Client: A tryptophan sits in an arginine-rich loop at this site on uroporphyrin-III C-methyltransferase from Burkholderiales. The target sequence is: MPHAKRKSLKIFVKRAYEDATPEDGYRVLVDRLWPRGRSKEILALGQWARDLAPSAALRKWFGHTPTRWEAFQRRYRLELDAQEQQQRMRSLLADAKGQPITLVYGAKDEEHNQAIVLRDVLSHLSEE

The starting minibinder, 94 residues long, is: NEDEIFEIAFNLMIYIFKKLFFDADDDDDDDDGDGDGDGADLDAYNELYNALFDYAVEAAKKNPKHRAIFIEFLKYVLSLIDDEGVYDTYEELQ

This is the structural model for those sequences.
């Protein structure tokens, strides 16, 4: 292998309703609302990143409507392009201290949620 | 009485849910001295919301009138949030 960088971060997504494991590394909740019935002990979060979640307007507009998924992704990426959001994401990466990052989410739909988008954005940001 | 207690807790729960879900949307971000300008306030609101939700679940299990009212709130929340735990609560109370 020509070289393996220690900074090859692995970023995962995991349901809040699945048990935490040590392999999860730095666990970050990316919802505006706390997952029902999960205690702080069970979630074992390193951080609750409420401010990185999609805006209230975007969440209300999306309404978990699958036909809006493509537009939701574009709009959420635009929100994350804001300077304040870029700083929050860089701070999150720094706070992880080289551990794997697991984005925890409460959504029932595992394929069409904000954590999927944020994982991709953070992965790209971590390679800069 | 129990109906009055439920009604007060339920109305407060709805108010707090709306504060949590819509709180950063300018319409409710008011600096006129209401004292809720930091993250600690939001954490306290979240803890109170969850306690009220848990109370409402137990009330709904015991009283069909409270259950019917709470189910309508759950439907409203699920129209806005795709949360597995909220969905499971809705299914359980049906």
């Amino acid at each position: 292998m020509p070289h393996a960088k220690r900074k090859s971060l692995k970023i995962f997504v995991k349901r809040a309703y699945e048990d935490a494991t040590p392999e999860d590394g730095y666990r970050v909740l990316v919802d505006r609302l706390w997952p029902r019935g999960r205690s702080k002990e069970i979630l074992a979060l390193g951080q609750w990143a409420r401010d990185l979640a999609p805006s209230a307007a975007l969440r209300k507009w999306f309404g978990h409507t699958p036909t809006r998924w493509e537009a939701f992704q574009r709009r959420y990426r635009l929100e994350l392009d804001a300077q304040e959001q870029q700083q929050r994401m860089r701070s999150l990466l720094a706070d992880a201290k080289g551990q794997p990052i697991t984005l925890v989410y409460g959504a029932k739909d595992e394929e069409h949620n904000q954590a999927i988008v944020l994982r991709d954005v953070l992965s790209h940001l971590s390679e800069e | 009485n129990e109906d009055e207690i439920f009604e007060i807790a339920f109305n407060l729960m709805i108010y707090i849910f709306k504060k949590l879900f819509f709180d950063a949307d300018d319409d409710d971000d008011d600096d006129d001295g209401d004292g809720d300008g930091d993250g600690a306030d939001l954490d306290a609101y979240n803890e109170l919301y969850n306690a009220l939700f848990d109370y409402a679940v137990e009330a709904a299990k015991k009283n069909p009138k409270h259950r019917a009212i709470f189910i309508e709130f759950l439907k409203y929340v699920l129209s806005l949030i795709d949360d597995e735990g909220v969905y499971d609560t809705y299914e359980e109370l049906q």

How should I read the outcomes?

Consultant: As predictions, since both the structures and the binding outcomes come from computation and neither has been measured. Each design changes the binder of the running best and is compared with it.

Client: The first has D25->E, at a loop position with no steady contact, and Y87->D in helix 4, where the tyrosine lies against target K108.

Consultant: The pair is predicted to be very harmful. Neither new residue holds a contact, and the binder sits differently. Losing the ring against K108 may be responsible.

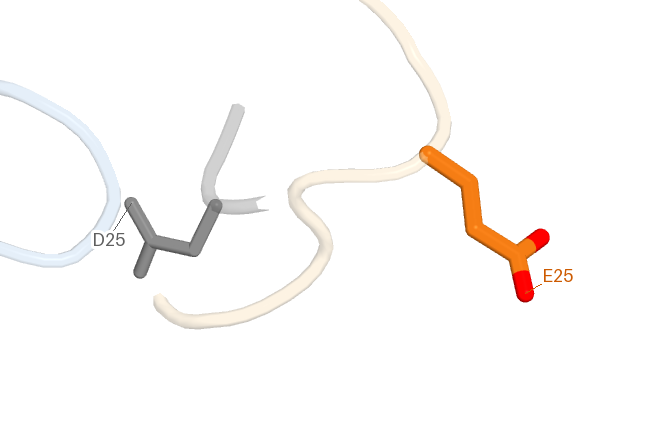
D25->E, with no target residue near enough to draw; close-ups show old side chains gray, new ones orange and target residues blue. Only one of the repeated predictions is pictured each time, with dashes for its possible hydrogen bonds; the text counts only contacts that most of the models share.

Client: What about L20->F, L42->D, E84->L and V86->Q? Binder L20, L42 and V86 touch target L33, R50 and R36 respectively, while E84 forms a salt bridge with target R15 and contacts Y17, G106 and K108.

Consultant: These are predicted to be severely damaging. No reliable pose emerges, so the blame cannot be divided.

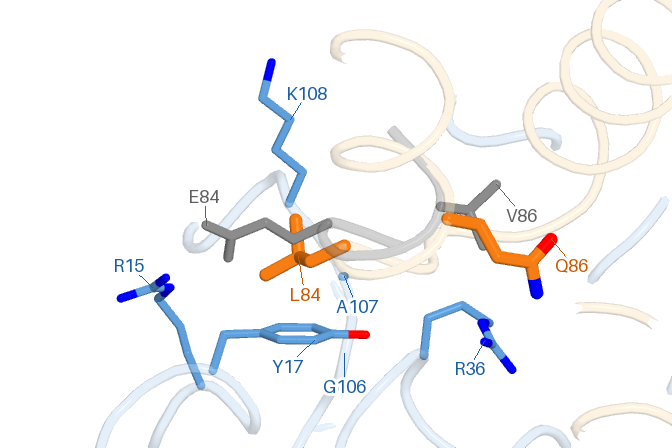
E84->L and V86->Q beside target R15, Y17, R36 and K108.

Client: And D82->L with Y87->Q? Binder D82, in the loop before helix 4, contacts target H64, A107, K108 and D109; Y87 rests on that same lysine.

Consultant: The combination is predicted to be harmless, and the start remains the running best. L82 keeps backbone hydrogen bonds to H64 and K108, while Q87 only grazes K108. Position 82 may work largely through its backbone.

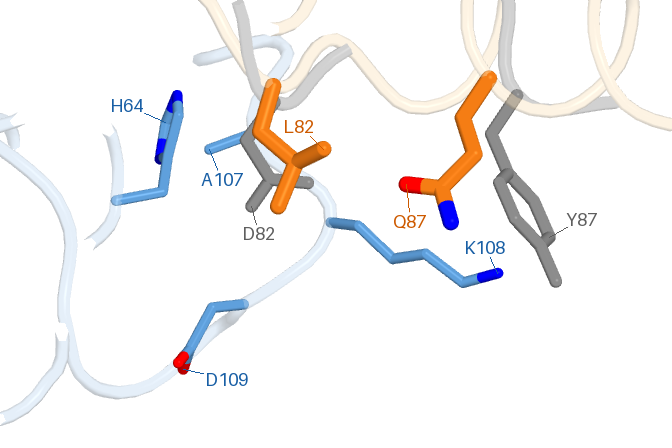
D82->L and Y87->Q with target H64, A107, K108 and D109.

Client: How do L42->I and Y87->W fare? The leucine, in helix 2, meets target R50, and the tyrosine meets target K108.

Consultant: They are predicted to be helpful, and both carry forward. I42 reaches target W48 as well as R50, W87 stays against K108, and binder L78 gains a backbone hydrogen bond to target H64. The branched isoleucine may fit more snugly, or the larger ring may cover more of the lysine's hydrocarbon stem.

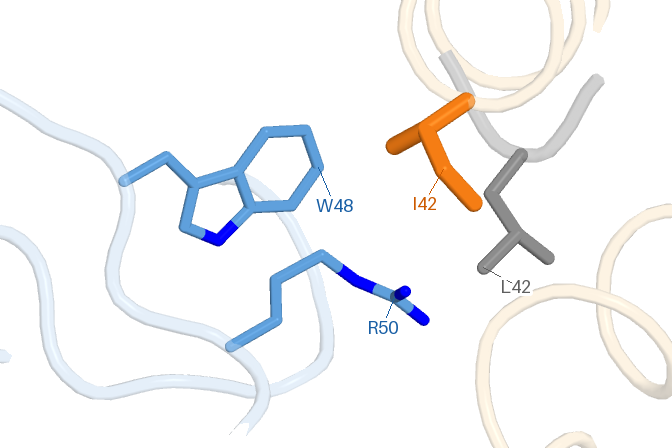
L42->I with target W48 and R50.

Client: In helix 2, F53 leans on target R36 and D54 forms a salt bridge with it. What of F53->R and D54->K?

Consultant: That design is predicted to be very damaging, and it has no dependable placement. Two new positive charges probably repel the arginine.

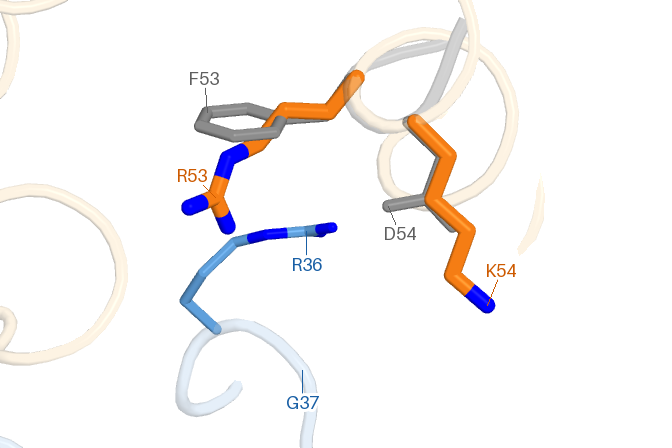
F53->R and D54->K near target R36 and G37.

Client: Consider F21->D and N46->E. F21, in helix 1, touches target L33 and R59; N46, in helix 2, touches target W34 and W48.

Consultant: Together they are predicted to be strongly harmful. D21 forms salt bridges with target R59 and K60 but leaves L33, and E46 adds a hydrogen bond to the W34 backbone. Perhaps burying a charge beside two tryptophans costs more than the new bonds return.

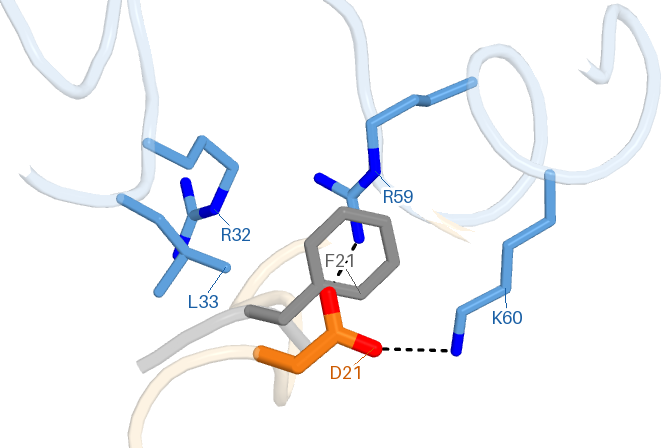
F21->D among target R32, L33, R59 and K60.

Client: What about L20->Y and N50->I? Binder L20 touches target L33 and bonds through its backbone to target R50; binder N50 hydrogen-bonds to target R36.

Consultant: This pair is predicted to be highly damaging. The pose is uncertain, so crowding by tyrosine and the loss of a polar partner for R36 are only possibilities.

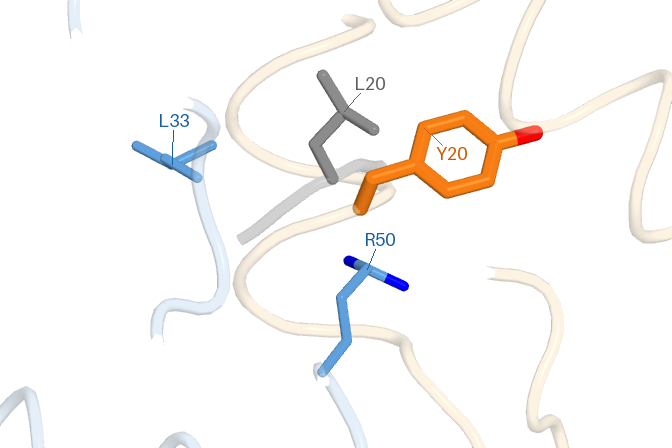
L20->Y beside target L33 and R50.

Client: Take I42->E, L80->W, D83->F and E84->A. On the target, I42 touches W48 and R50, L80 touches K60, D83 hydrogen-bonds to Y17, and E84 pairs with R15.

Consultant: The set is predicted to be very harmful, with no trustworthy pose. Removing neighboring acids plausibly undoes the bonds to Y17 and R15, though the other changes could matter too.

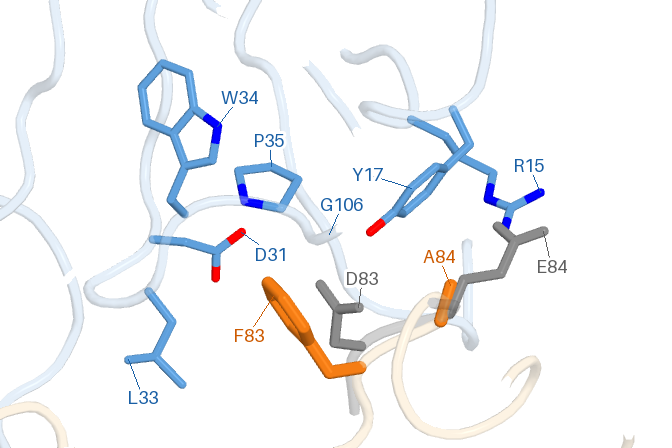
D83->F and E84->A near target R15, Y17, D31 and W34.

Client: And D82->E with D83->E? These loop aspartates contact target H64 and A107 through D109, and target Y17, respectively.

Consultant: Lengthening both is predicted to be severely damaging. E83 keeps Y17, but E82 loses A107 and the side-chain hydrogen bonds to the K108 and D109 backbone. Binder I42, L78 and I81 also lose contacts. Since leucine at 82 is tolerated in another design, the trouble may lie at 83 or in the combination.

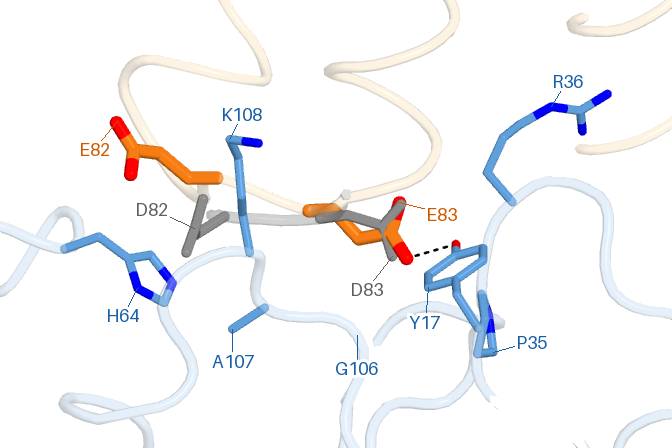
D82->E and D83->E with target Y17, H64, G106 and K108.

Client: What happens with F17->Y and N46->I? Binder F17, in helix 1, rests on target L33, and N46 on target W34 and W48.

Consultant: They are predicted to be harmful. Both new residues keep those partners, but binder L20 loses target L33 and I42 loses target R50, despite gains elsewhere. The helices may be settling less favorably.

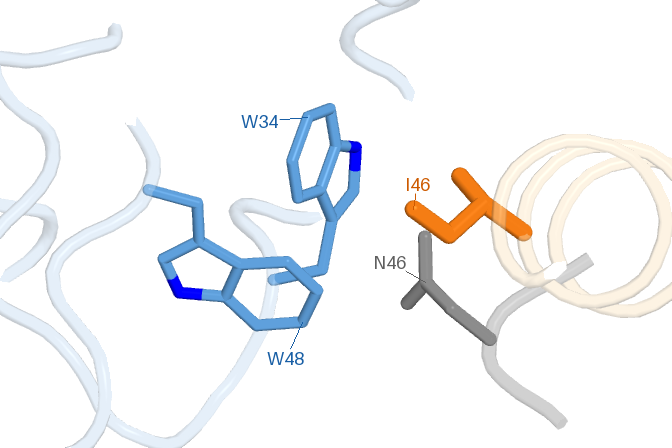
N46->I against target W34 and W48.

Client: Another design combines F17->I, F21->I, D25->T and L80->K. Both phenylalanines touch target L33, F21 also meets R59, L80 meets K60, and D25 has no steady partner.

Consultant: It is predicted to be very damaging. I17 keeps L33, I21 retains only a backbone bond to R59, and K80 just brushes R59. Reduced packing and a lysine facing positive residues are both likely costs.

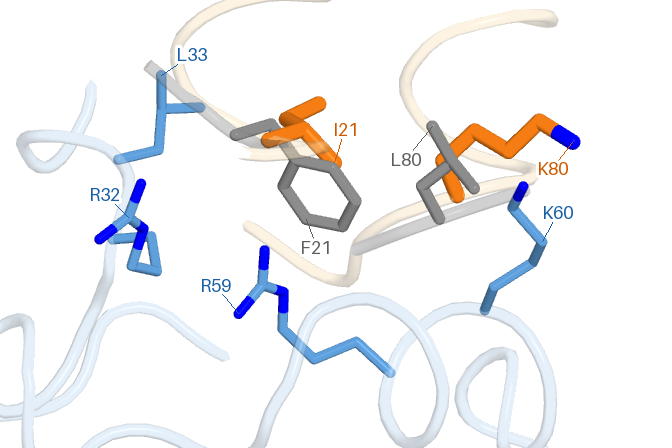
F21->I and L80->K near target R32, L33, R59 and K60.

Client: How about L20->Y, D43->W, N46->W and D83->W? On the target, L20 contacts L33 and R50, D43 skims W48, N46 meets W34 and W48, and D83 bonds to Y17.

Consultant: These changes are predicted to be strongly harmful. No convincing complex forms in the model, possibly because so many large rings cannot fit.

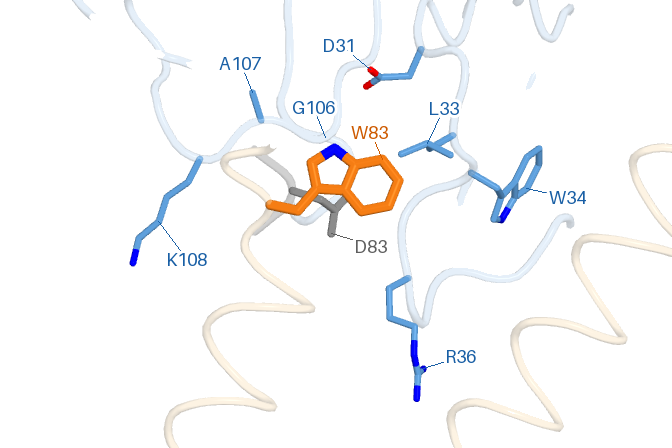
D83->W amid target D31, L33, W34, R36 and K108.

Client: And A24->T with I81->M, both in loops? A24 scarcely reaches target R32, while I81 sits on target L33.

Consultant: The pair is predicted to be tolerated, leaving the running best in place. T24 has no steady contact and M81 keeps L33, suggesting that another hydrophobic shape serves equally well.

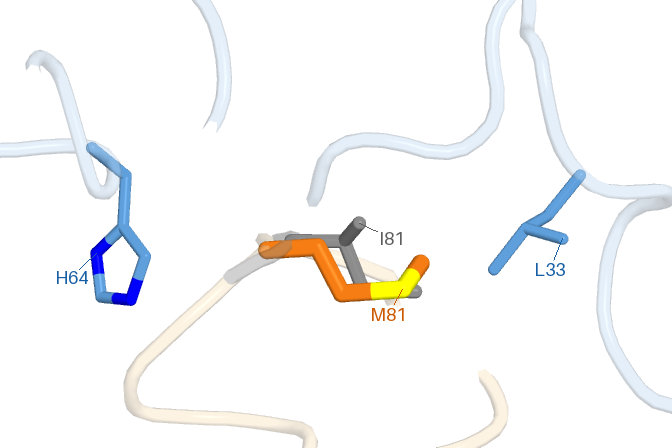
I81->M with target L33 and H64.

Client: What of F22->Y and E84->W? F22, in helix 1, lightly touches target A56 and R59; E84, in helix 4, has its salt bridge to target R15.

Consultant: This design is predicted to be damaging. Y22 remains marginal, and W84 lies against target R15, Y17 and K108 without the salt bridge. Binder D83 also sits close to the like-charged target D31. Packing seems a poor replacement for the charge pair.

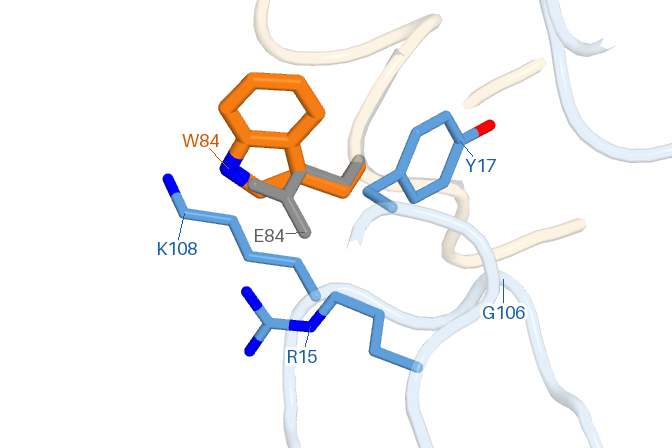
E84->W with target R15, Y17, G106 and K108.

Client: Consider E2->D, G37->L, L80->Y and T89->D. Binder E2 and G37 have no steady contacts, L80 in helix 3 touches target K60, and T89 in helix 4 grazes target R36.

Consultant: The set is predicted to be advantageous and becomes the running best. Y80 keeps K60 and adds a backbone hydrogen bond to target R59, while D89 forms a salt bridge with R36. D2 and L37 still lack partners, so positions 80 and 89 are the likelier contributors, though neither is isolated.

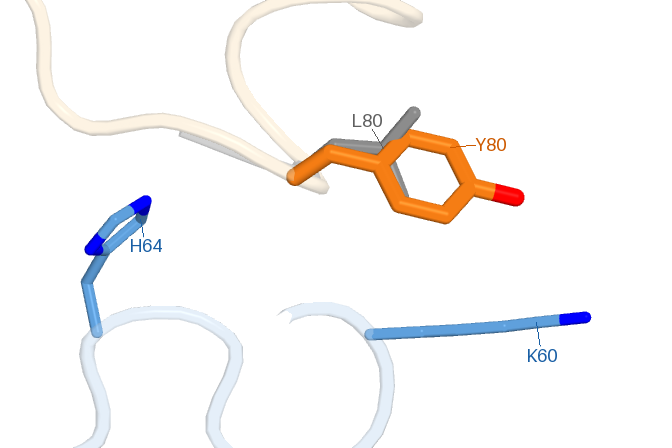
L80->Y beside target K60 and H64.

Client: How about F21->E with A59->S? F21 now lies against target R32, L33, A56 and R59; binder A59, in helix 2, has no steady contact.

Consultant: Together they are predicted to be helpful, and both are kept. E21 makes a salt bridge with R59 and a backbone hydrogen bond to R32, and binder Y80 gains A56. An acid plausibly suits this positive patch. The earlier aspartate is shorter, comes with N46->E and lacks Y80 nearby, any of which might explain the contrast.

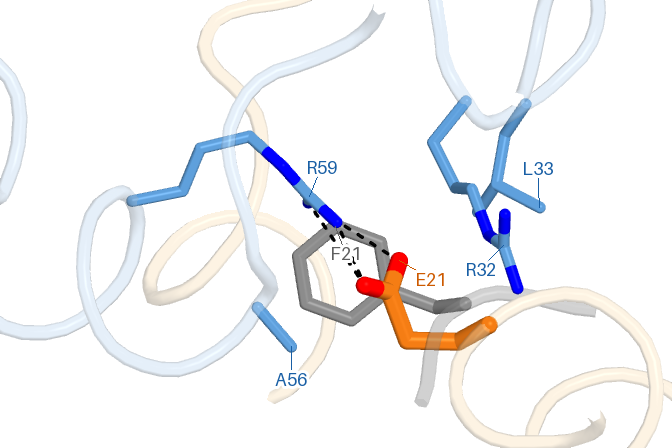
F21->E among target R32, L33, A56 and R59.

Client: What about N46->T and D89->T? N46 touches target W34 and W48, and D89 pairs with target R36.

Consultant: That is predicted to be harmless, but it is not carried forward. T46 keeps only W34, and T89 hardly reaches R36. The salt bridge at 89 looks dispensable, although a new one between binder D23 and target R50 may compensate.

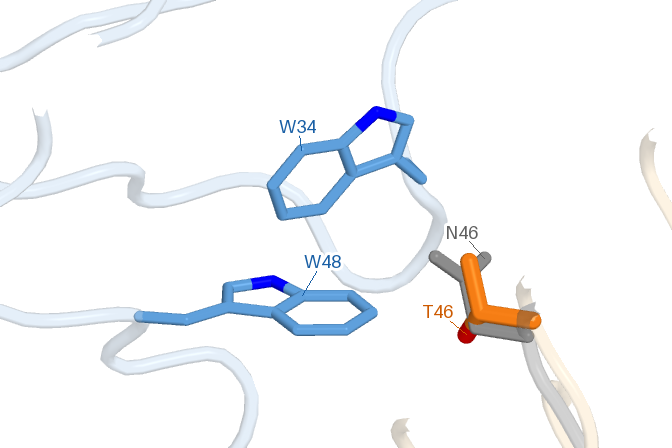
N46->T with target W34 and W48.

Client: And N46->T with I81->T, where the old residues touch those tryptophans and target L33, respectively?

Consultant: These are predicted to be tolerated, and the running best stands. T46 meets both tryptophans, while T81 leaves L33 and only skims target H64. Hydrophobic packing at 81 appears optional here.

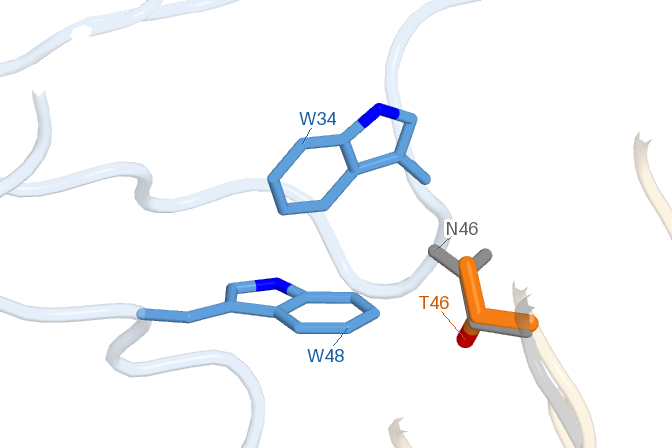
N46->T beside target W34 and W48.

Client: What of N46->Y and S79->Q? N46 has its two tryptophans, and S79, in helix 3, brushes target R59 and K60.

Consultant: The pair is predicted to be harmful. Y46 keeps target W34 but loses W48, and Q79 makes only glancing contacts. Threonine can lose W48 without evident cost, so tyrosine's bulk may be the problem, but the contacts do not settle it.

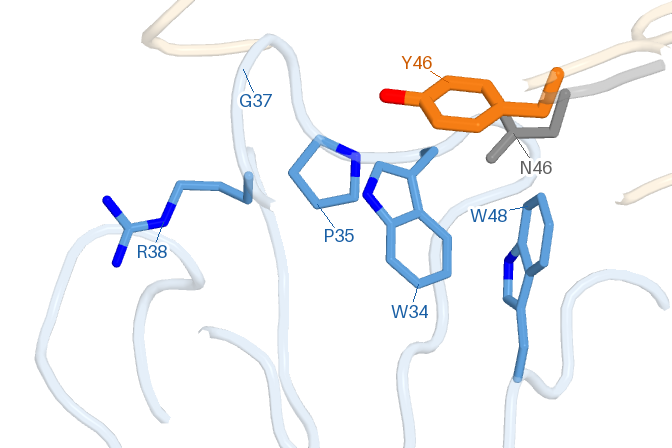
N46->Y near target W34, P35, R38 and W48.

Client: Which design is best overall?

Consultant: The one carrying E2->D, F21->E, G37->L, L42->I, A59->S, L80->Y, Y87->W and T89->D. It is predicted to be far better than the start, with a confidently modelled interface. Its sequence is: NDDEIFEIAFNLMIYIFKKLEFDADDDDDDDDGDGDLDGADIDAYNELYNALFDYAVESAKKNPKHRAIFIEFLKYVLSYIDDEGVWDDYEELQ

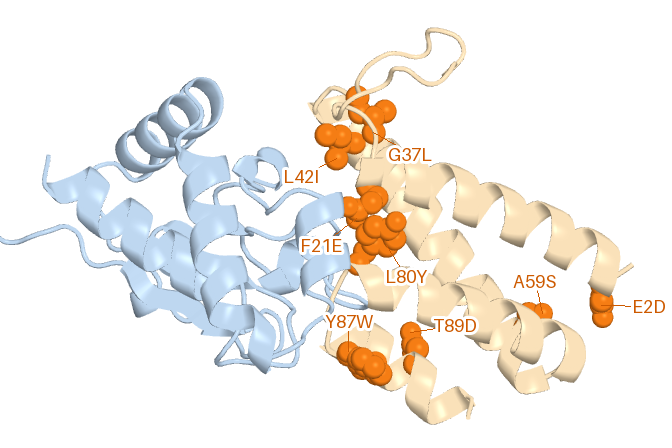
The whole final complex, with the target pale blue, the binder pale orange and side chains that differ from the start as orange spheres.

Client: So what does this target want from a binder?

Consultant: The predictions favor acids facing its positive side chains: binder E84 at R15, D54 at R36 and E21 at R59, with D89 an optional extra at R36. They also favor keeping the binder's stretch from 82 to 85 hydrogen-bonded to target Y17 and the backbone from G106 to D109, with aspartate at 83.

Around those bonds they favor hydrophobic packing: binder F17 and L20 on target L33, I42 on W48 and R50, and the rings of F53, Y80 and W87 on R36, K60 and K108. Position 46, beside the target's tryptophans, does best with a small, neutral polar residue such as asparagine or threonine.

They disfavor positive charges at binder 53, 54 and 80, aromatic bulk at 20, 46 and 83, aspartate at 87, lengthening both 82 and 83, and losing the acid at 84. Because every design combines changes, each preference for a single position remains an inference.